Designing a minibinder for a cupin domain from Micrococcales

A tryptophan on a short helix stood out at this site, among glutamates, an aspartate and an arginine. It belonged to the (S)-ureidoglycine aminohydrolase cupin domain-containing protein from Micrococcales. All structures here were modelled, and every verdict on binding was a prediction drawn from the modelled interface, with nothing measured.

Target sequence: MSAGGESAADEAAAVTGAGGVTGMQPGSVVHARGASLSHEPVEGWQKVSGEPTTAAHELGAFAGTEFGLWEMSAGSMLDVEADEVFLVIGGTATVEFLEPELPSIDLEPGSIVRLGEGMRTRWTVTGAPLRKLYVVEGGE

Starting binder: QFKFFRRMAKKFLRMLKNFIKDYENGKLTEEKQEEFISALPDFIRALKRELKKEKKKKKKKKKKKKKKKKKGKKKKKR

The two are predicted to dock like this:
């Protein structure tokens, strides 16, 4: 009883942070809010204001998709989007849709957003960092 | 694994697809042109960085093969 429970609990507990986790298997867990992510400055063409940085960390794949965590620090940047669904885990931001032109949206924890392939956007993060769980079409 | 370059390349591909679509539909504004042109140096820089990594990788692989071949010849000589 204790040996079996100990083994299962140890395996579940070992998959708690995003740091080194890739290829998440059934039964594993990552605690998205506390996971450490490595940031890079945005590309020159992306920079609108401030000194924003972003991080992306793929966690796994399932059903033809890949999923992971993405994060942006304070500032504004341009982006060109993938076909995607995301859930905001933390932070606040505004997303402007430049093309196609759509009403801007305000993001907060719990926001679920659908993005279309090739949408041109401008992200402005005010409650940094903005962190999201994303789901996109899987790689080849 | 070159996950960073893969993400950069996918994003550049999306930008190129947008550019072509806009050109074909007569919707290629100056703003869109400047956006695409502005991204070229960044993509070129990322590509050069990745090719440099691959060049170093091939050099190491070639060195290992050369050392293995020389060791194999010495053993066969015996």
């Amino acid at each position: 009883m204790s040996a079996g429970g100990e083994s299962a609990a140890d395996e579940a507990a070992a998959v708690t942070g995003a740091g080194g986790v890739t290829g998440m298997q059934p039964g594993s867990v990552v605690h998205a809010r506390g996971a450490s992510l490595s940031h890079e400055p945005v590309e020159g063409w992306q920079k609108v204001s401030g000194e924003p940085t972003t991080a992306a960390h793929e966690l796994g794949a399932f059903a033809g998709t890949e999923f992971g965590l993405w994060e942006m620090s304070a500032g504004s940047m341009l982006d060109v989007e993938a076909d995607e669904v995301f859930l905001v885990i933390g932070g606040t931001a505004t997303v402007e849709f430049l093309e196609p032109e759509l009403p801007s949206i305000d993001l907060e924890p719990g926001s679920i957003v659908r993005l279309g392939e090739g949408m041109r956007t401008r992200w402005t993060v005010t409650g940094a960092p903005l962190r999201k769980l994303y789901v996109v079409e899987g790689g080849e | 694994q070159f996950k960073f370059f893969r993400r950069m390349a996918k994003k550049f591909l999306r930008m190129l697809k947008n550019f072509i679509k806009d050109y074909e539909n007569g919707k290629l504004t100056e703003e869109k042109q400047e956006e695409f042109i502005s991204a070229l140096p960044d993509f070129i820089r990322a590509l050069k960085r990745e090719l440099k990594k691959e060049k170093k990788k091939k050099k190491k692989k070639k060195k290992k093969k050369k050392k293995k071949k020389k060791k194999g010849k010495k053993k066969k000589k015996r």

The 78-residue binder met the target with two helices. The first laid basic side chains along the acidic surface, while the second passed the target's Trp45 and Arg120. Each design was built on, and compared with, the best so far, called the template.

The first design combined Arg7→Tyr, Arg14→Lys and Glu31→Gln, and was predicted to impair binding severely. On the target, Arg7 had rested against Ala56, Arg14 had lain across Val80 and Ala82 while pairing with Glu117, and Glu31 had paired with Arg120. Lysine kept the charge at position 14 but lacked arginine's flat, hydrogen-bonding tip. No reliable complex emerged to show which change mattered.

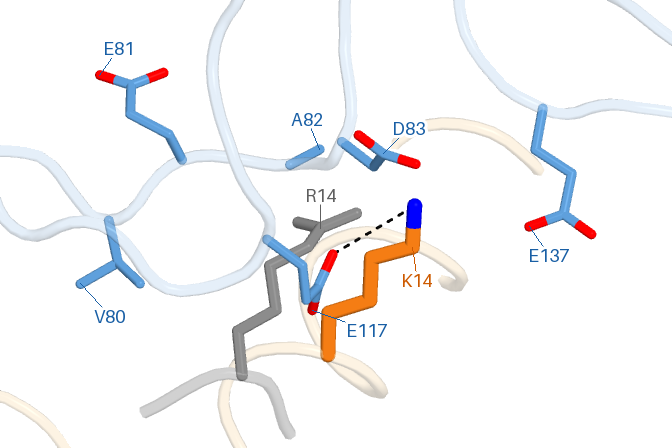
Arg14→Lys near the target's Val80, Ala82 and Glu117, with the old side chain gray, the new one orange and target residues blue. Each close-up shows one of several predicted models, with close polar atoms joined by dashes; the text counts only contacts that most of the models share.

Phe4→Gln, Arg14→Gln and Asp42→Phe also brought a large predicted impairment. Phe4 had only grazed the target's Glu43, but Asp42 had hydrogen-bonded to the backbone of target Gly44 and Trp45. A phenylalanine side chain could not make such bonds, nor could glutamine replace Arg14's charge. Both were plausible costs, though the binder's placement was too uncertain to tell.

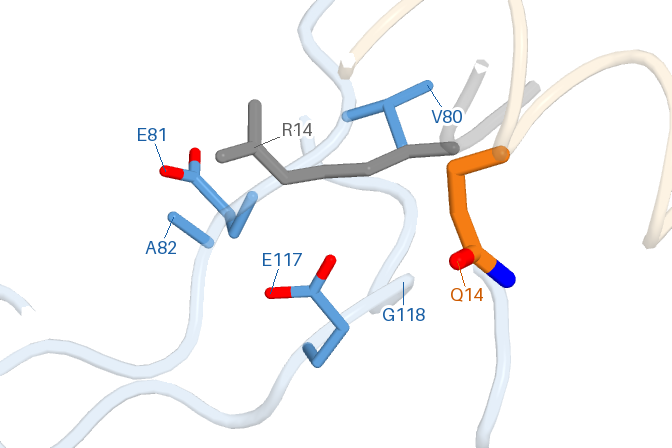
Arg14→Gln beside the target's Val80, Ala82 and Glu117.

With Asn18→Gln, Glu35→Ala and Ala39→Met, binding was predicted to be impaired. Asn18 had bonded to the backbone of target Gly118, Glu35 had paired with target Arg120, and Ala39 had sat against target Trp45. Longer side chains at 18 and 39 may have fitted poorly, but there was no trustworthy model to confirm it.

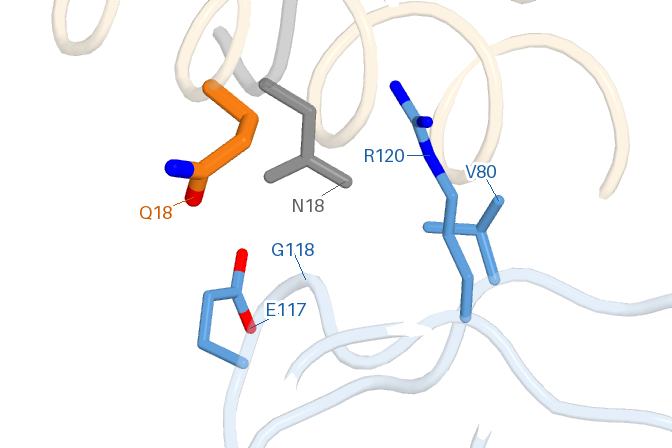
Asn18→Gln near the target's Gly118 and Arg120.

Met8→Glu, Lys10→Arg and Ala39→Val left predicted binding essentially unchanged. Glu8 put a negative charge beside the target's Glu43, where methionine had packed, while Arg10 gained a salt bridge to target Glu66. These effects may have cancelled. Val39 kept the contact with target Trp45, and the starting binder remained the template.

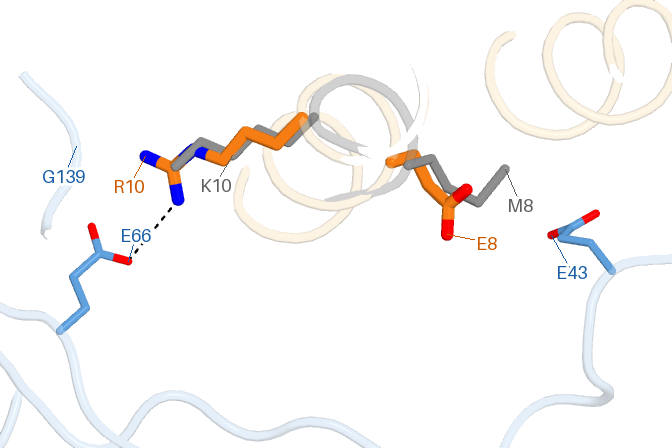
Lys10→Arg and Met8→Glu with the target's Glu66 and Glu43.

Met8→Arg with Glu35→Ile was predicted to improve binding. Arg8 turned simple packing into a salt bridge with the target's Glu43, a natural match for this acidic patch. Ile35 gave up the pairing with target Arg120 and only brushed Trp45 and Leu78, but the binder's Asp22 took over as Arg120's partner, and its Lys32 settled against that arginine despite their like charges. The credit could not be divided between the substitutions, and both entered the template.

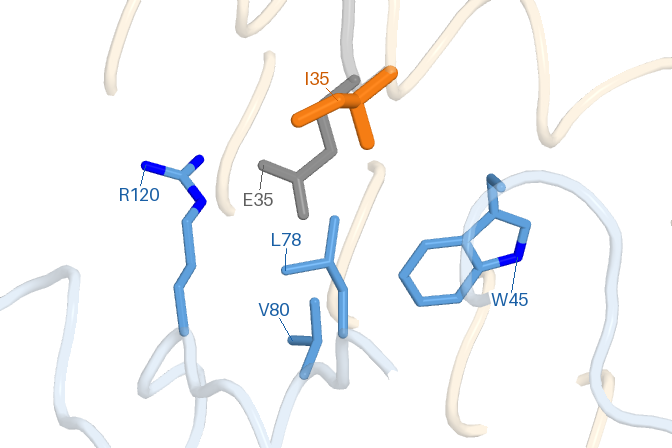
Glu35→Ile among the target's Trp45, Leu78, Val80 and Arg120.

Next came Arg14→Met, Phe19→Trp and Ala39→Phe, predicted to impair binding heavily. In the template, Arg14 bonded to the backbone of target Glu81, which methionine's side chain could not do. Phe19 had scarcely reached target Arg120, and Ala39 already touched target Trp45, so a ring at 39 may have crowded the interface. The model did not settle on a credible arrangement.

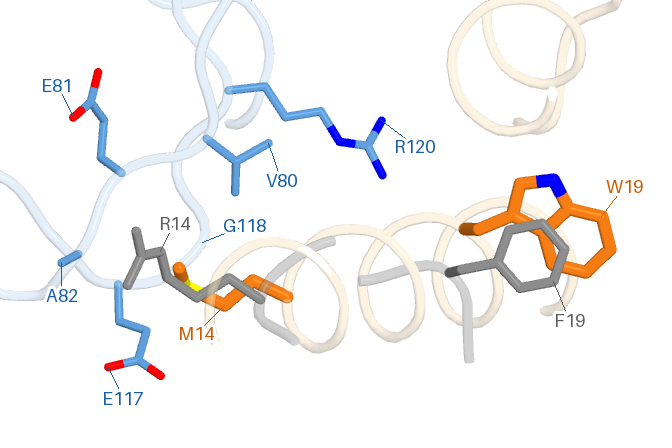
Arg14→Met and Phe19→Trp near the target's Glu81, Glu117 and Arg120.

Phe4→His and Asn18→His were together predicted to impair binding sharply. His4 made a hydrogen bond to the target's Glu40, where phenylalanine had packed, but His18 merely leaned on target Gly118 without asparagine's backbone bond. The salt bridges from binder Lys3 to target Glu58 and from binder Asp22 to target Arg120 also disappeared. The ring at 18 may have disturbed the seating of the first helix.

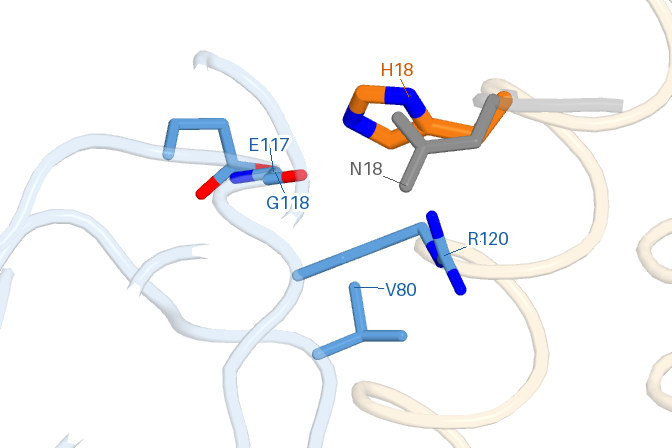
Asn18→His beside the target's Gly118 and Arg120.

For Lys3→His, Arg6→Tyr and Asp42→Arg, the prediction was greatly impaired binding. Lys3 had paired with the target's Glu58, and Arg6 with both Glu58 and Glu66, so this acidic patch lost its charged partners. Arginine at 42 might have complemented target Glu43, but it removed the aspartate that bonded to the Gly44 backbone. The new contacts could not be modelled dependably.

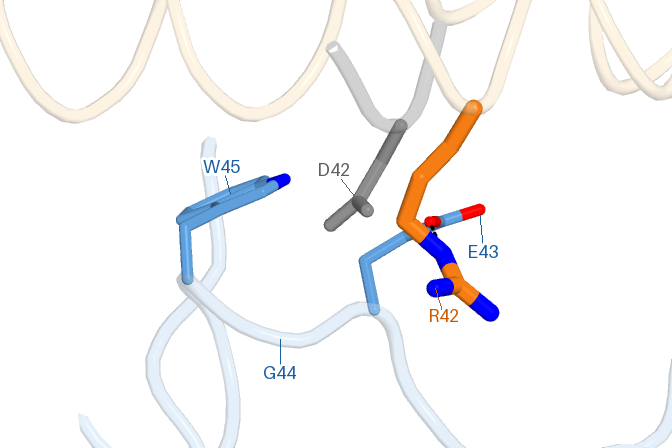
Asp42→Arg near the target's Glu43, Gly44 and Trp45.

Arg7→Ala, Arg8→Leu and Asp42→Glu were predicted to impair binding by a wide margin. The first two removed the side chains that rested on target Ala56 and paired with target Glu43, while the third only lengthened the acid facing Gly44. Less positive charge against an acidic surface was a likely cause, although no convincing complex was obtained.

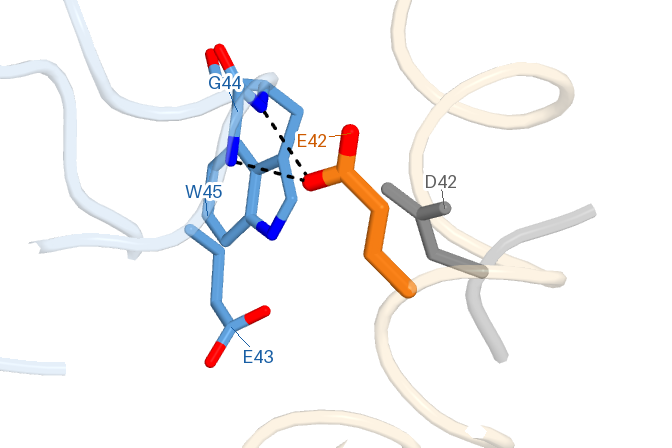
Asp42→Glu by the target's Glu43, Gly44 and Trp45.

A steep impairment was also predicted for Lys10→Arg with Met15→Tyr, and the binder's position became uncertain. Lys10 had hardly met target Glu66, whereas Met15 had nestled against the target's Trp45 and Val80. Since Arg10 had appeared in a neutral design, suspicion fell on tyrosine, whose rigid, polar-tipped ring may not have fitted this hydrophobic spot.

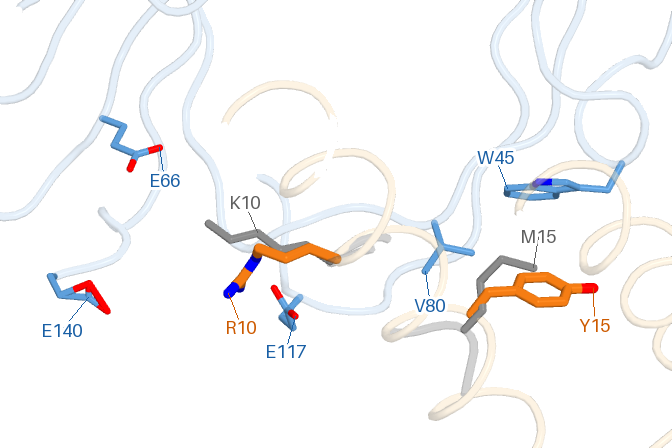
Met15→Tyr and Lys10→Arg with the target's Trp45, Val80 and Glu66.

Met15→Ile and Ile35→Val were predicted to impair binding. Ile15 still touched the target's Trp45 and Val80, while Val35 exchanged light contact with Trp45 and Leu78 for light contact with Arg120. Binder Glu31 replaced Asp22 as that arginine's partner, and Lys3 lost its bridge to target Glu58. The shorter side chains may have subtly reseated the helices.

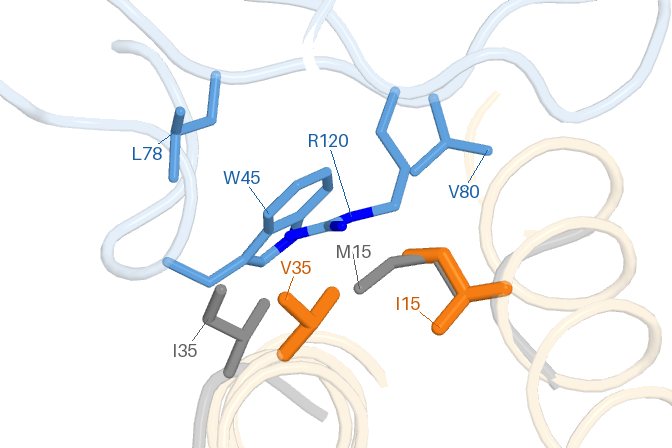
Met15→Ile and Ile35→Val around the target's Trp45, Leu78, Val80 and Arg120.

The design with Phe4→Thr, Lys11→Arg and Asp42→Glu was predicted to improve binding. Like lysine, Arg11 lay on the target's Trp45 and paired with Asp79, but its broader charged group also reached Glu43. Glu42 kept the bond to the target's Gly44 backbone and added packing on Glu43 and Gly44, while Thr4 largely withdrew from target Glu40. Binder Arg14 also gained a bond to the backbone of target Val80. Arg11 offered the clearest explanation, though it was never tested alone. All three substitutions were carried forward.

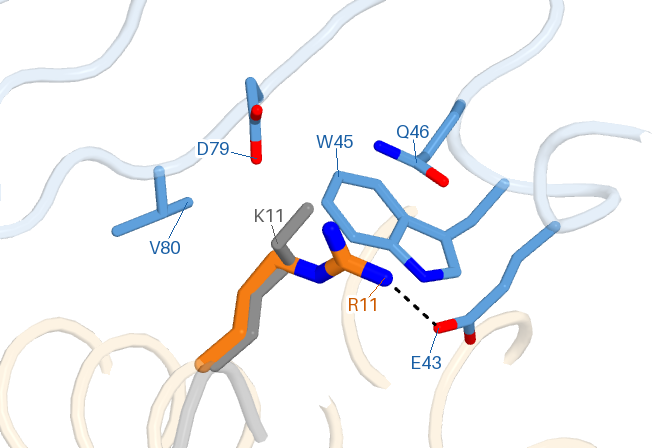
Lys11→Arg with the target's Glu43, Trp45 and Asp79.

Impaired binding was predicted for Lys3→Ile with Arg7→Gly. Lys3 had rested on the target's Glu58, and Arg7 had both touched Ala56 and bonded to its backbone. Neither replacement kept a lasting contact, and glycine may also have loosened the helix.

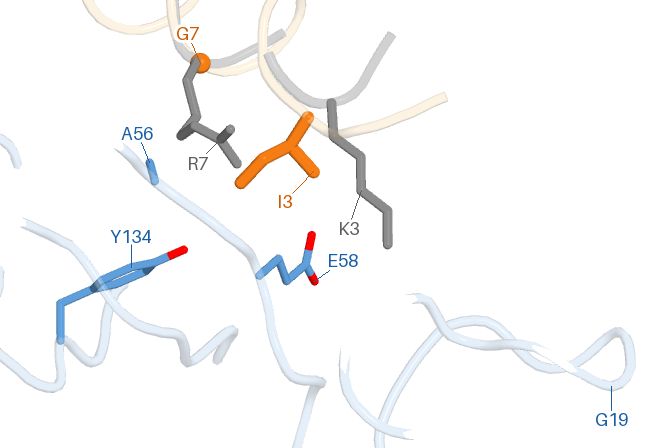
Lys3→Ile and Arg7→Gly near the target's Glu58, Ala56 and Tyr134.

Lys32→Ala and Glu42→Gln were likewise predicted to impair binding. Ala32 lost the salt bridge to target Glu99 and most of the contact with target Arg120. Gln42 kept the bond to the target's Gly44 backbone but no longer packed on Glu43 or Gly44. Both changes removed a like-charge pairing, yet that relief apparently did not repay the lost contacts.

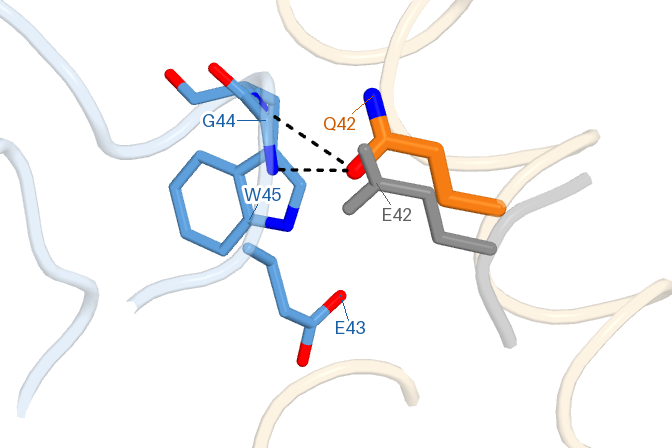
Glu42→Gln beside the target's Glu43, Gly44 and Trp45.

Ser38→Gln, Lys64→Pro and Gly72→Leu yielded a predicted improvement in binding and made the new template. Serine had just skimmed the target's Trp45, whereas glutamine was long enough to lie against it and bond to the Gly44 backbone. Binder Glu42 also gained a bond to the Trp45 backbone. Positions 64 and 72, in the tail, stayed out of steady contact, so Gln38 was the probable source of the gain.

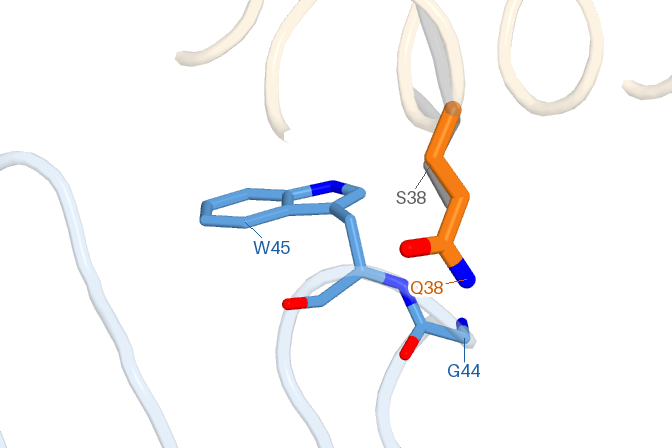
Ser38→Gln with the target's Gly44 and Trp45.

Arg8→Asn, Lys10→Arg and Lys32→Leu were predicted to impair binding drastically. Arg8 had by then been paired with the target's Glu40, and asparagine only grazed Glu43. Leu32 still touched target Arg120 but could not pair with Glu99. Although Arg10 bridged to target Glu66, the binder shifted, breaking the links from its Arg11 to target Glu43 and from its Gln38 to target Gly44. The new bridge evidently could not offset these losses.

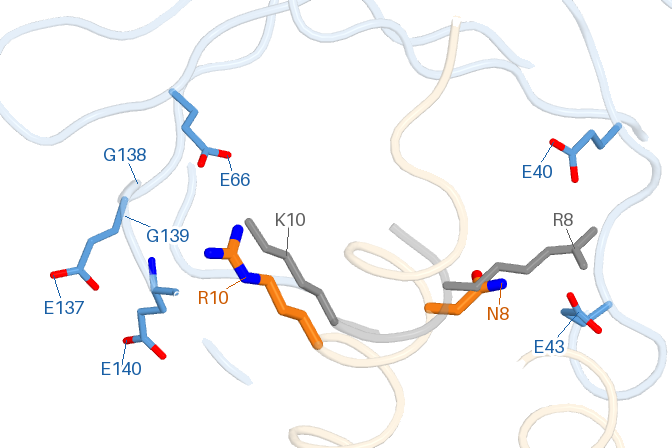
Lys10→Arg and Arg8→Asn near the target's Glu66, Glu40 and Glu43.

The best design overall carried Phe4→Thr, Met8→Arg, Lys11→Arg, Glu35→Ile, Ser38→Gln, Asp42→Glu, Lys64→Pro and Gly72→Leu. Its interface was modelled with confidence, and it was predicted to bind far better than the starting binder.

Final binder: QFKTFRRRAKRFLRMLKNFIKDYENGKLTEEKQEIFIQALPEFIRALKRELKKEKKKKKKKKKPKKKKKKKLKKKKKR

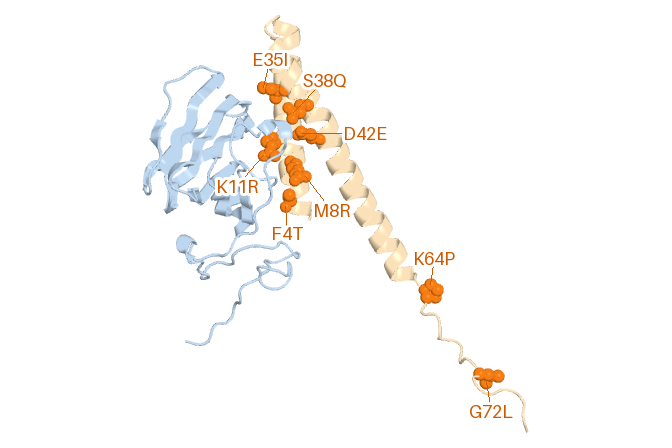
The whole final complex, with the target pale blue, the binder pale orange and side chains that differ from the start as orange spheres.

The predictions favored a binder that surrounded the target's Trp45 and supplied positive charge to the acids nearby. On the first helix, that meant arginine at 6 for target Glu66, at 7 for Ala56 and Tyr134, at 8 for Glu40 or Glu43, at 11 for Glu43 and Asp79, and at 14 for the Val80 and Glu81 backbone. Around Trp45 they favored flexible methionine at 15, a small residue at 39, and glutamine at 38 and glutamate at 42 to bond with the target's backbone. At the other end of the site, binder Asn18 held the backbone of target Gly118, Asp22 paired with Arg120, and Lys32 paired with Glu99.

The predictions disfavored designs that replaced Arg7, Arg14, Asn18 or Lys32, removed the charge from Arg8, or put bulky side chains at 15 or 39. They also gave no support to removing like-charge neighbors at the cost of other contacts. Because substitutions always came in groups, these preferences were firmer for the combinations than for any single position.